Changes to a minibinder against a YCII-related domain

The binder covers a surface where a target helix lies beside a set of beta strands. The helix offers nonpolar side chains flanked by charged and amide groups, while the strand region offers a run of glycines among aromatic rings. The target is a YCII-related domain-containing protein from Actinomycetes, and the binder is a helical minibinder of 85 residues.

Target sequence: MQYFLTVHGRKDINAYDSDEEMRAAFERVGKFNQKLQDNGHWVMGGGLVPPEQAVTIMPDGTQDAAPYYDAETFPSGFWIIEVEDENQAIDLSHEAAKACAQGVEMRAIAD

Starting binder sequence: SNSKKVQKVKKDPRLQKVAKKAKDPSKAMLTNMLFPIQVGVANGAPLSIPIDLYEDKLKEVDPDDESAREVLKVLIELLKEADAQ

Here is the predicted structure of the unmutated complex.
């Protein structure tokens, strides 16, 4: 089973109180990603550019240099994970959120 | 912005070259490092944070693991060049 996980930032807010906390988050995320790969859960993942660099394209061909939603939060990174069941996805999503110290949304990729 | 600088680092021919010839564990290591860098800079992290972290990691890598060392050295160099701009 595959799940799409997104980690979310907030506009114009530094999520970390210090450089030391930022460094620790970088290290935790790197270790979490290695664990996903070592245990066969890693399908794909990456960091996203900030929403100021998003482009929205509509069916009428209009193109706007903005994110689709004008929201206070935005996805800043994602994973696609391979798991045996939903409980495993929930457990890994808890680990992802703790590693990033940011909110994570998980959603099943429809079969 | 630092996000644009990281995007430029990811596409730099020097990094692409070492990534192509790297052994599979070193390619995975590069992916695992680039992910938190991009997320971090999108959330306002300065480039000094991943530079310091990965300089320390370079000290811990097996001296005989030439593939891992080369990937790390090139990544650190490019991040430092980007930080100086």
């Amino acid at each position: 089973m595959q799940y799409f996980l997104t980690v979310h930032g907030r506009k114009d807010i530094n999520a970390y109180d210090s450089d030391e906390e930022m460094r620790a988050a970088f290290e935790r995320v790197g270790k979490f990603n290695q664990k996903l790969q070592d245990n066969g859960h890693w399908v794909m993942g990456g960091g996203l550019v900030p929403p100021e660099q998003a482009v929205t394209i509509m069916p009428d061909g209009t193109q706007d240099a903005a994110p689709y939603y004008d929201a206070e939060t935005f996805p800043s990174g994602f994973w696609i994970i391979e798991v045996e069941d939903e409980n495993q996805a929930i457990d890994l999503s808890h680990e992802a959120a703790k590693a990033c110290a940011q909110g994570v949304e998980m959603r099943a990729i429809a079969d | 912005s630092n996000s644009k600088k990281v995007q430029k680092v990811k596409k730099d021919p020097r990094l692409q070259k070492v990534a192509k010839k790297a052994k599979d564990p070193s390619k995975a290591m590069l992916t695992n490092m680039l992910f938190p860098i991009q997320v971090g800079v999108a959330n306002g992290a300065p480039l000094s944070i991943p530079i310091d972290l990965y300089e320390d990691k370079l000290k811990e890598v097996d001296p005989d693991d030439e593939s891992a060392r080369e990937v790390l050295k090139v990544l650190i160099e490019l991040l430092k060049e980007a930080d100086a701009q």

All structures and outcomes here are computed predictions, not laboratory measurements.

At the start, binder helix 3 lies across the target's strands and the adjacent helix, helix 4 covers the target from Asp19 to Glu27, and helix 1 reaches target Pro50 and Gln53. Each candidate is built from and compared with the template, meaning the best design so far.

1. Binder isoleucine 37, which rests against target Phe26, changes to tyrosine. This is predicted to be damaging, and the template stays. The tyrosine still meets Phe26, but binder Val41 now touches that ring and binder Ala45 moves from it to target Met22. The larger side chain may disturb the local fit.

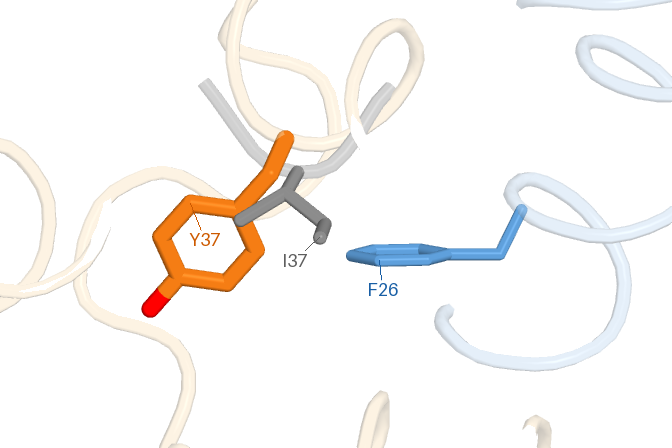
Isoleucine 37 to tyrosine beside target Phe26, with the old side chain in gray, the new one in orange and the target in blue. Here and below, any dashes link polar atoms that lie close in one sampled model; the discussion ignores those that don't recur across predictions.

2. The change is isoleucine 49 to valine in binder helix 4, where the isoleucine touches target Asp19, Met22, Arg23 and Phe26. It is predicted to be tolerated, without gain, so it is not kept. Valine reaches the same residues, suggesting that the extra carbon is dispensable.

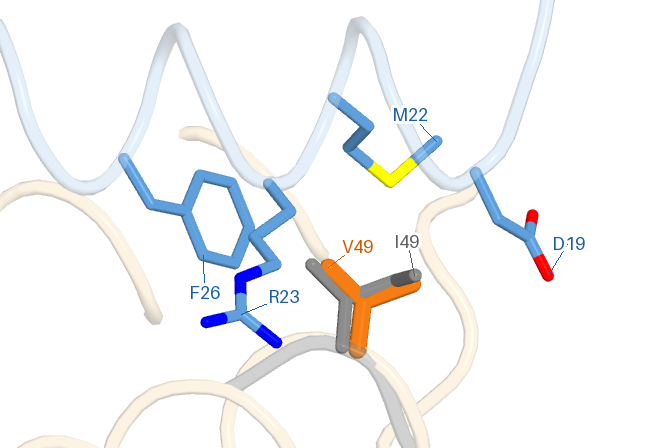
Isoleucine 49 to valine, with target Asp19, Met22, Arg23 and Phe26.

3. Alanine 45, a binder loop residue lying against target Phe26, changes to leucine. The prediction is that this is damaging, and alanine remains. Leucine touches target Met22 as well, while binder Asn32 loses target Asn33 and Gln34. Bulk in the loop may displace the preceding helix.

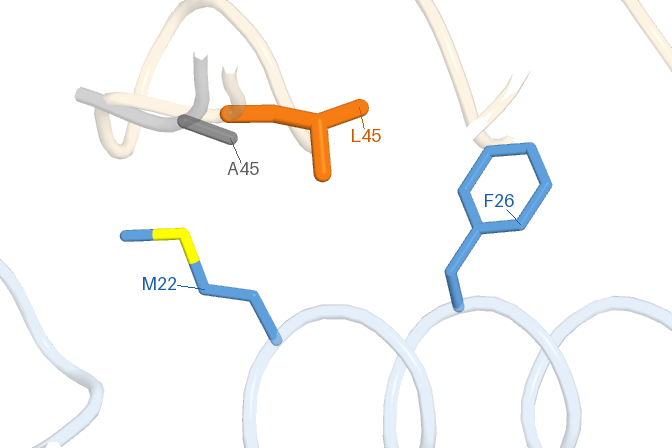
Alanine 45 to leucine, next to target Met22 and Phe26.

4. In binder helix 3, asparagine 43, which hydrogen bonds to target Gln102, changes to glutamine. This is predicted to be advantageous, and the candidate becomes the template. Glutamine keeps the bond and also touches target Phe74. Its extra methylene probably lets the amide reach its partner while adding some packing.

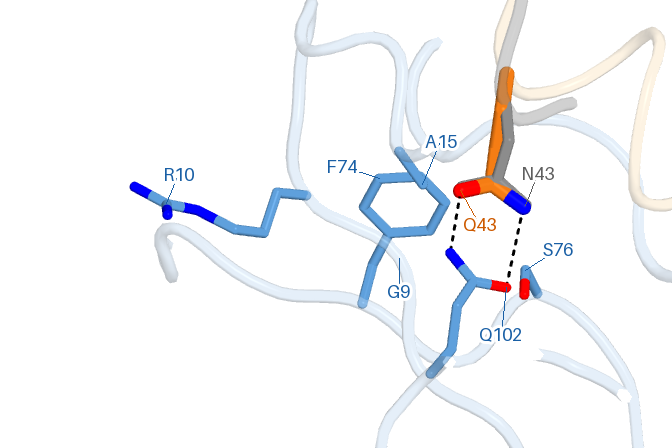
Asparagine 43 to glutamine, among target residues including Phe74, Ser76 and Gln102.

5. Binder glutamine 43 changes to leucine, replacing the side chain that meets target Phe74 and Gln102. The change is predicted to be damaging, so glutamine stays. Leucine loses both partners and leans on target Ser76, which binder Val39 no longer touches. The position seems to need a group that can hydrogen bond.

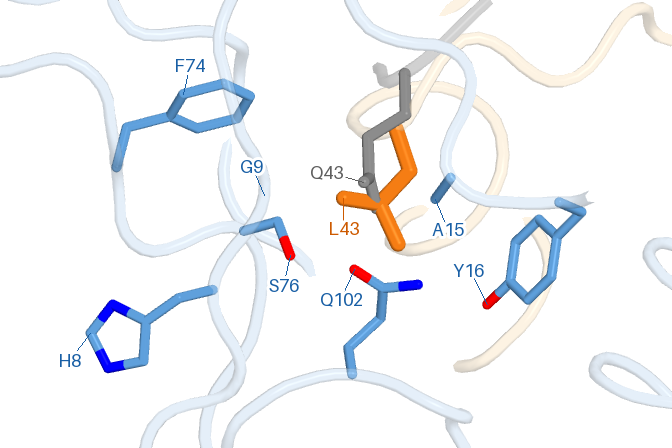
Glutamine 43 to leucine, near target Phe74, Ser76 and Gln102.

6. This candidate changes phenylalanine 35 to methionine in binder helix 3, where the ring contacts target Val29, Gly45, Gly46, Phe78 and Trp79. The predicted effect is neutral, and the template is unchanged. Methionine retains only Gly46 and Trp79, while the backbone of binder Asn32 gains a hydrogen bond to target Asn33. A flexible nonpolar chain may be enough here.

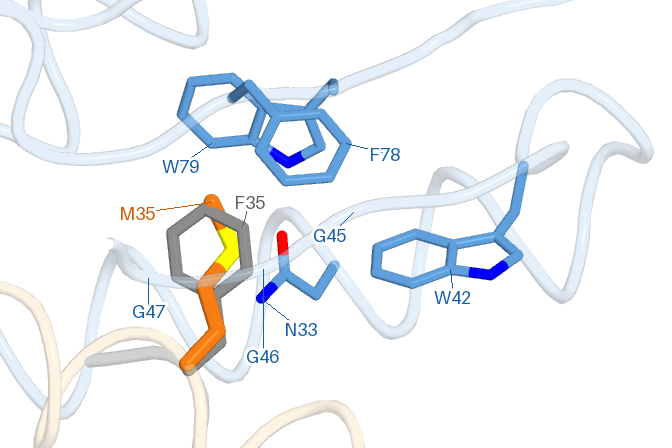
Phenylalanine 35 to methionine, with target Gly45, Gly46, Phe78 and Trp79.

7. Proline 50, which touches target Phe26 from binder helix 4, changes to isoleucine. Predicted to be damaging, the change is dropped. Isoleucine still meets Phe26, and new hydrogen bonds appear elsewhere, although binder Leu53 loses target Glu27. These contacts do not clearly explain the result.

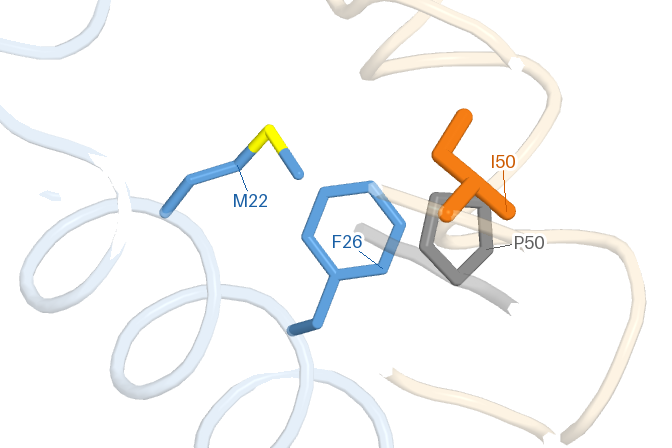
Proline 50 to isoleucine, beside target Met22 and Phe26.

8. In binder helix 1, lysine 4 lies against target Gln53 and changes to histidine. This is predicted to be tolerated but no better, so lysine stays. Histidine keeps the contact and adds a hydrogen bond to Gln53, which may be worth little at an edge where water can compete.

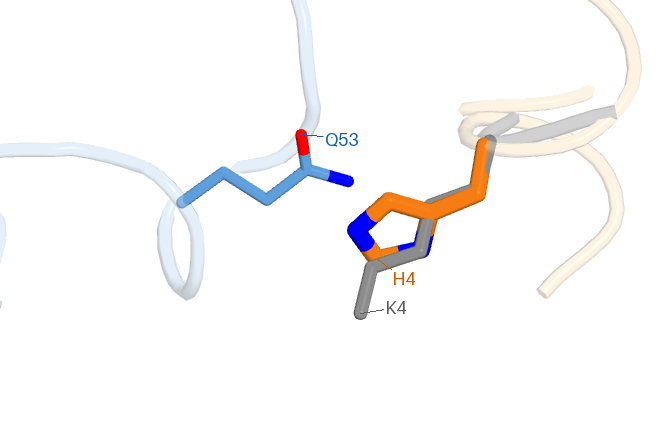
Lysine 4 to histidine, with target Gln53.

9. The binder takes three changes: glutamine 7 to tyrosine, alanine 42 to isoleucine and aspartate 52 to glutamate. In the template, Gln7 meets target Val49 and Gln53, Ala42 touches target Pro50, and Asp52 forms a salt bridge with target Arg23. The set is predicted to be damaging and is discarded. Ile42 spreads over target Leu48, Val49 and Pro50, but Tyr7 has no lasting partner and Glu52 only grazes Arg23. The lost polar contacts may outweigh the added packing, though no single change can be blamed.

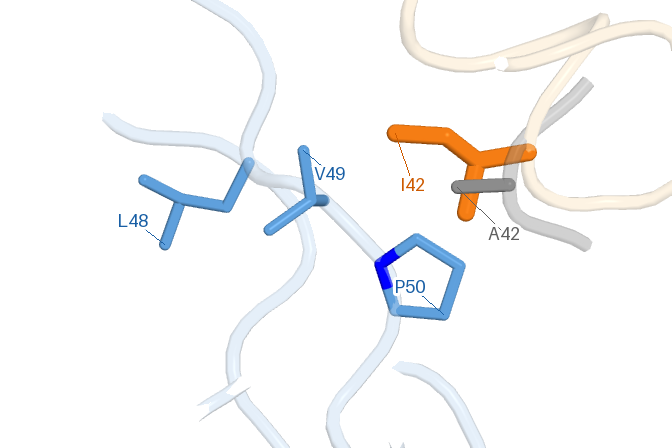
Alanine 42 to isoleucine, against target Leu48, Val49 and Pro50.

10. Proline 36, within binder helix 3 and against target Phe26 and Val29, changes to valine. This is predicted to be strongly advantageous and gives a new template. Valine touches the same residues, but its neighbors rearrange: the backbone of binder Ala28 bonds to target Gln37, and binder Asn32 trades its bonds to target Gln34 and Gln37 for one to the backbone of Gly30. Proline lacks the backbone NH that a regular helix uses, so removing it may let helix 3 sit better.

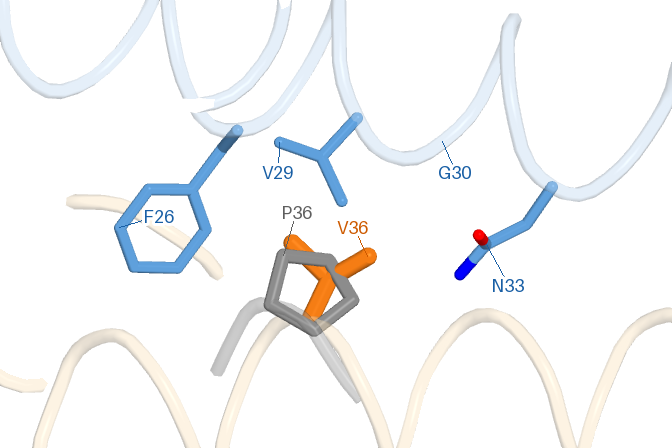
Proline 36 to valine, with target Phe26, Val29, Gly30 and Asn33.

11. This candidate combines serine 26 to proline, phenylalanine 35 to leucine and isoleucine 49 to valine. Binder Ser26 has no regular target partner, Phe35 covers target Val29, Trp42, Gly45, Gly46 and Trp79, and Ile49 lies along the target helix. The combination is predicted to be severely damaging and is not kept. Leu35 retains only Trp42, Val49 keeps its partners, and binder helix 1 loses contacts. Since valine 49 alone is tolerated, suspicion falls on a proline in helix 3, leucine's shorter reach, or both.

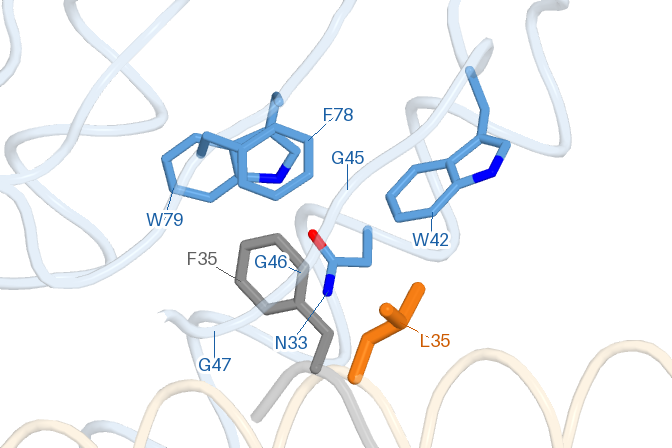
Phenylalanine 35 to leucine, near target Trp42, Gly45, Gly46 and Trp79.

12. The binder changes are glutamine 7 to glutamate, alanine 45 to tryptophan and aspartate 52 to glutamine. Beforehand, Gln7 bonds to target Gln53, Ala45 touches target Met22 and Phe26, and Asp52 pairs with target Arg23. Together they are predicted to be highly damaging, and the template stands. Trp45 additionally reaches target Tyr16 and Ala25, but Glu7 disengages and Gln52 touches Arg23 without a salt bridge. Loop crowding and lost polar pairing could both contribute.

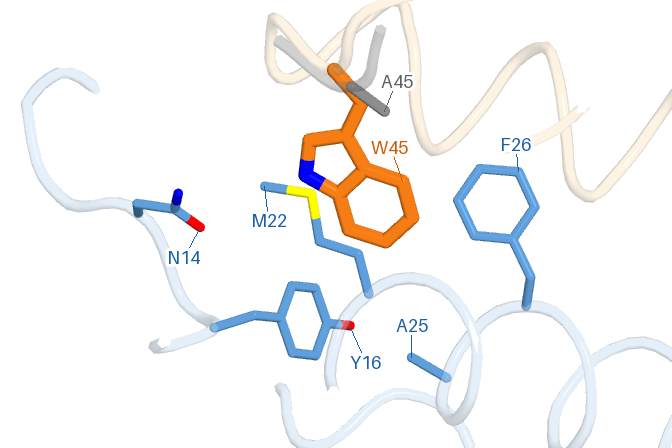
Alanine 45 to tryptophan, among target Tyr16, Met22, Ala25 and Phe26.

13. Phenylalanine 35 to histidine comes with glycine 40 to tyrosine and aspartate 52 to tyrosine. Binder Phe35 covers the target's strand glycines and nearby tryptophans, Gly40 just brushes target Phe26, and Asp52 pairs with target Arg23. The result is predicted to be damaging, and none is kept. His35 hydrogen bonds to target Asn33 and the Phe78 backbone, and Tyr40 to target Tyr16, but the salt bridge disappears. That loss, or the cost of burying polar groups, may offset the new bonds.

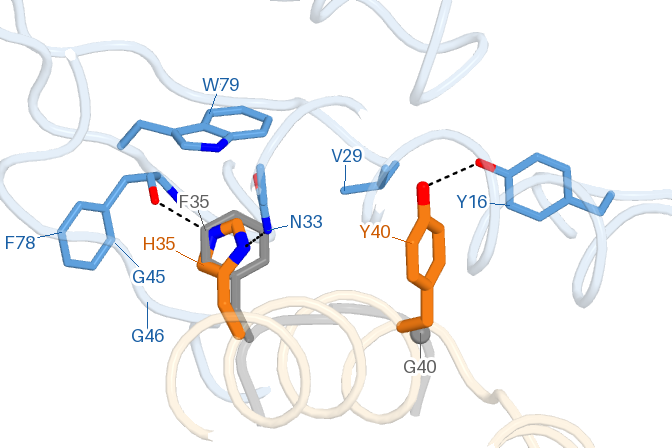
Phenylalanine 35 to histidine and glycine 40 to tyrosine, with target Tyr16, Asn33, Phe78 and Trp79.

14. Binder asparagine 32, which hydrogen bonds from helix 3 to target Asn33 and the Gly30 backbone, changes to isoleucine. This is predicted to be severely damaging, so asparagine stays. Isoleucine touches target Gly30, Asn33, Gln34 and Gln37 without bonding to them, and binder Gln7 and Ala28 lose their hydrogen bonds too. A nonpolar side chain probably leaves this polar patch covered but unsatisfied.

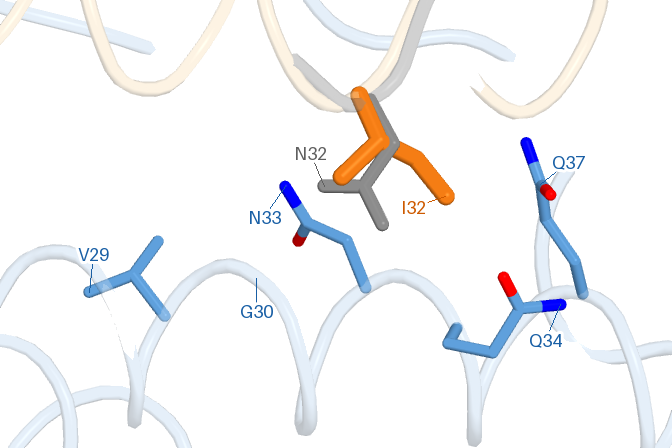
Asparagine 32 to isoleucine, facing target Gly30, Asn33, Gln34 and Gln37.

15. The binder receives lysine 10 to methionine, serine 26 to glycine and phenylalanine 35 to methionine. Of the old residues, only Phe35 consistently touches the target, at Val29, Trp42, Gly45, Gly46 and Trp79. The set is predicted to be tolerated, with no gain, and is not adopted. Met35 keeps all but Val29, and the other two stay out of contact. Methionine again appears to be an adequate substitute for the ring.

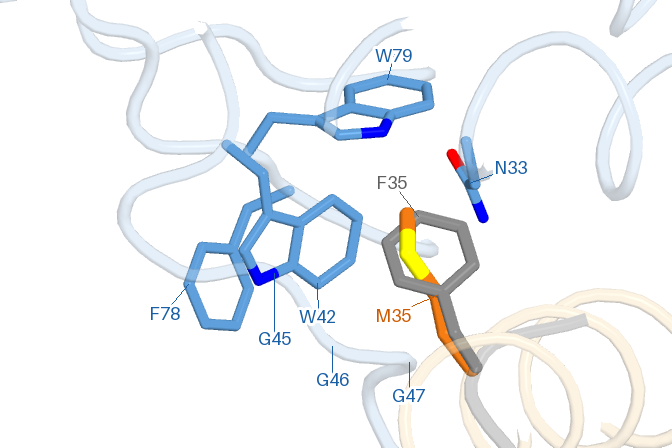
Phenylalanine 35 to methionine, over target Trp42, Gly45, Gly46 and Trp79.

16. Binder valine 36, in contact with target Phe26 and Val29, changes to asparagine. The prediction is neutral, and valine remains. Asparagine keeps both partners and bonds to the Phe26 backbone. That such different side chains fare alike suggests that the gain in candidate 10 comes mainly from removing proline.

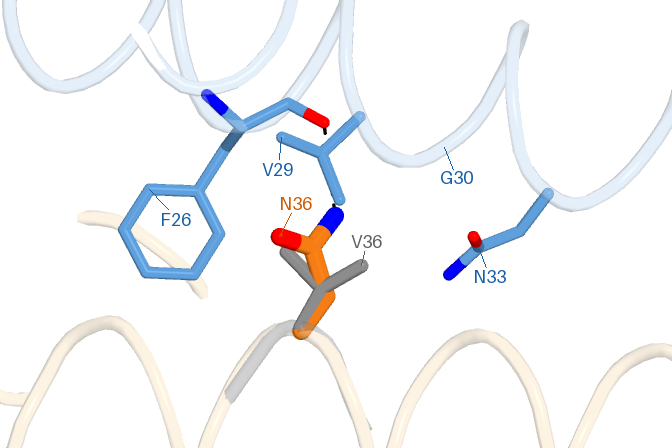
Valine 36 to asparagine, beside target Phe26, Val29, Gly30 and Asn33.

17. This candidate joins phenylalanine 35 to methionine, valine 39 to histidine and aspartate 65 to asparagine. Binder Phe35 occupies the glycine and tryptophan patch, Val39 touches target Ser76, and Asp65 sits in a loop without a stable target contact. The set is predicted to be advantageous, and all three enter the template. His39 hydrogen bonds to Ser76 and reaches target Val7, Met35 holds the patch, and Asn65 stays unengaged. Histidine is a plausible source of the gain, since it can pair with the serine hydroxyl, but no candidate isolates it.

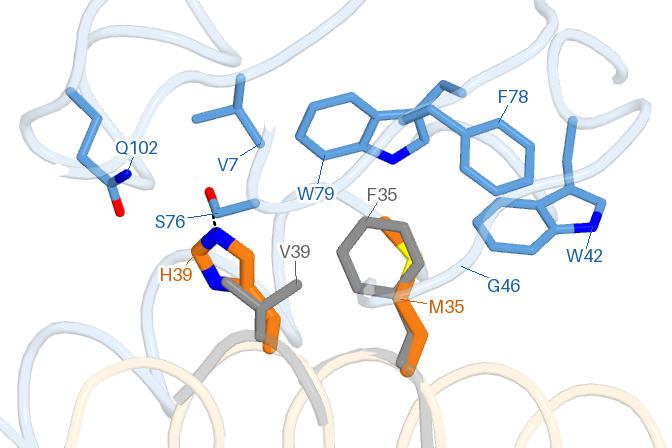
Phenylalanine 35 to methionine and valine 39 to histidine, with target Val7, Trp42, Ser76 and Trp79.

18. Threonine 31, resting on target Trp42 from binder helix 3, changes to aspartate. This is predicted to be tolerated, with no benefit, and threonine stays. Aspartate hardly reaches the ring, while binder His39 gains a bond to target Gln102. The threonine contact may be minor, or the new bond may compensate.

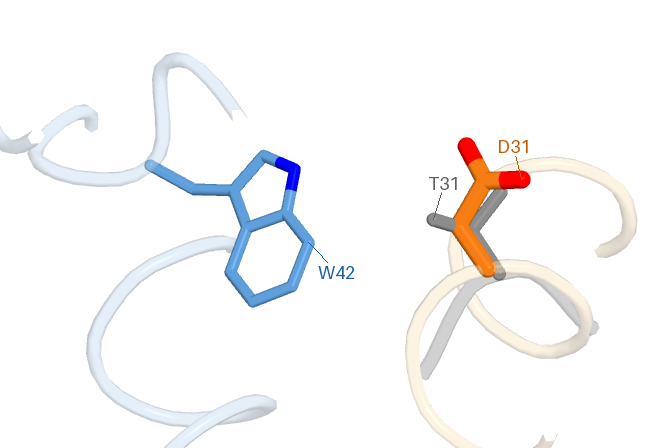
Threonine 31 to aspartate, next to target Trp42.

19. The changes are alanine 28 to tyrosine, isoleucine 49 to glutamine and aspartate 56 to glutamate. Binder Ala28 bonds through its backbone to target Gln37, Ile49 touches target Asp19, Met22, Arg23 and Phe26, and Asp56 forms a salt bridge with Arg23. The combination is predicted to be severely damaging and is dropped. The binder can no longer be placed reliably on the target, so there are no contacts to interpret. A polar residue at the nonpolar position 49 is one possible cause.

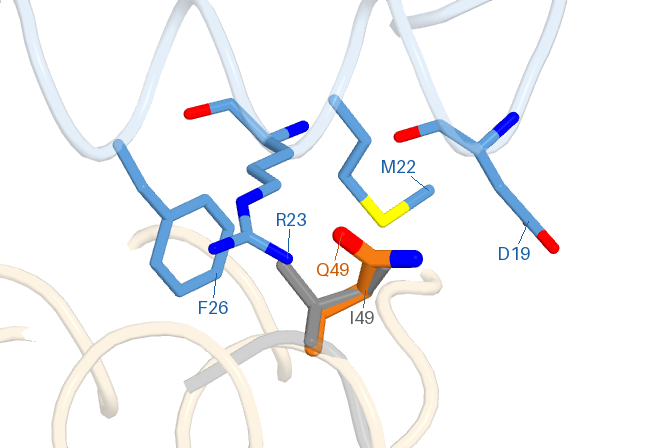
Isoleucine 49 to glutamine, with target Asp19, Met22, Arg23 and Phe26.

The best design overall is candidate 17, which has a confidently modelled interface and is predicted to be far better than the start. It carries phenylalanine 35 to methionine, proline 36 to valine, valine 39 to histidine, asparagine 43 to glutamine and aspartate 65 to asparagine.

Final binder sequence: SNSKKVQKVKKDPRLQKVAKKAKDPSKAMLTNMLMVIQHGVAQGAPLSIPIDLYEDKLKEVDPDNESAREVLKVLIELLKEADAQ

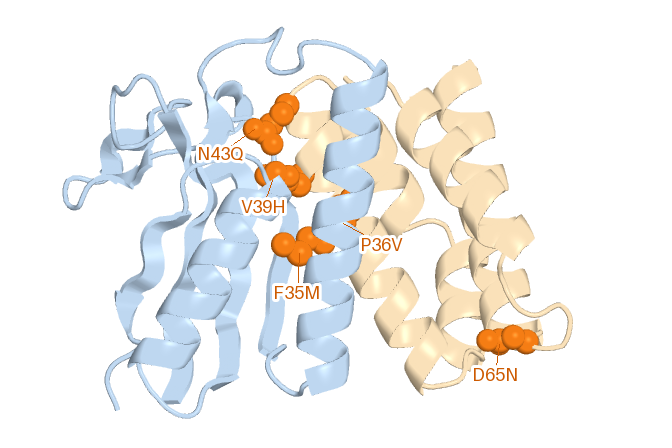
The final complex, with the target in pale blue, the binder in pale orange and the side chains that differ from the start as orange spheres.

Against this target, the predictions favor a binder whose helix 3 matches polar patches with hydrogen bonds and covers the nonpolar surface between them. That means asparagine at binder position 32 for target Gly30 and Asn33, glutamine at 43 for target Gln102, and phenylalanine or methionine at 35 over the strand glycines and Trp79. Position 36 does much better with valine than with proline, and asparagine serves about as well. Histidine at 39, facing target Ser76, is favored as part of a group of changes.

On helix 4, the favored designs keep isoleucine at 49, where valine is also tolerated, with Pro50 and Leu53 around target Phe26 and aspartate near target Arg23. The value of that salt bridge is never tested alone.

The predictions disfavor nonpolar replacements at binder positions 32 and 43, and larger side chains at 37, 45 and 50 around target Phe26. Several bulky candidates touch more of the target and still fare worse, so added contact is a poor guide unless helix shape and polar pairing are preserved.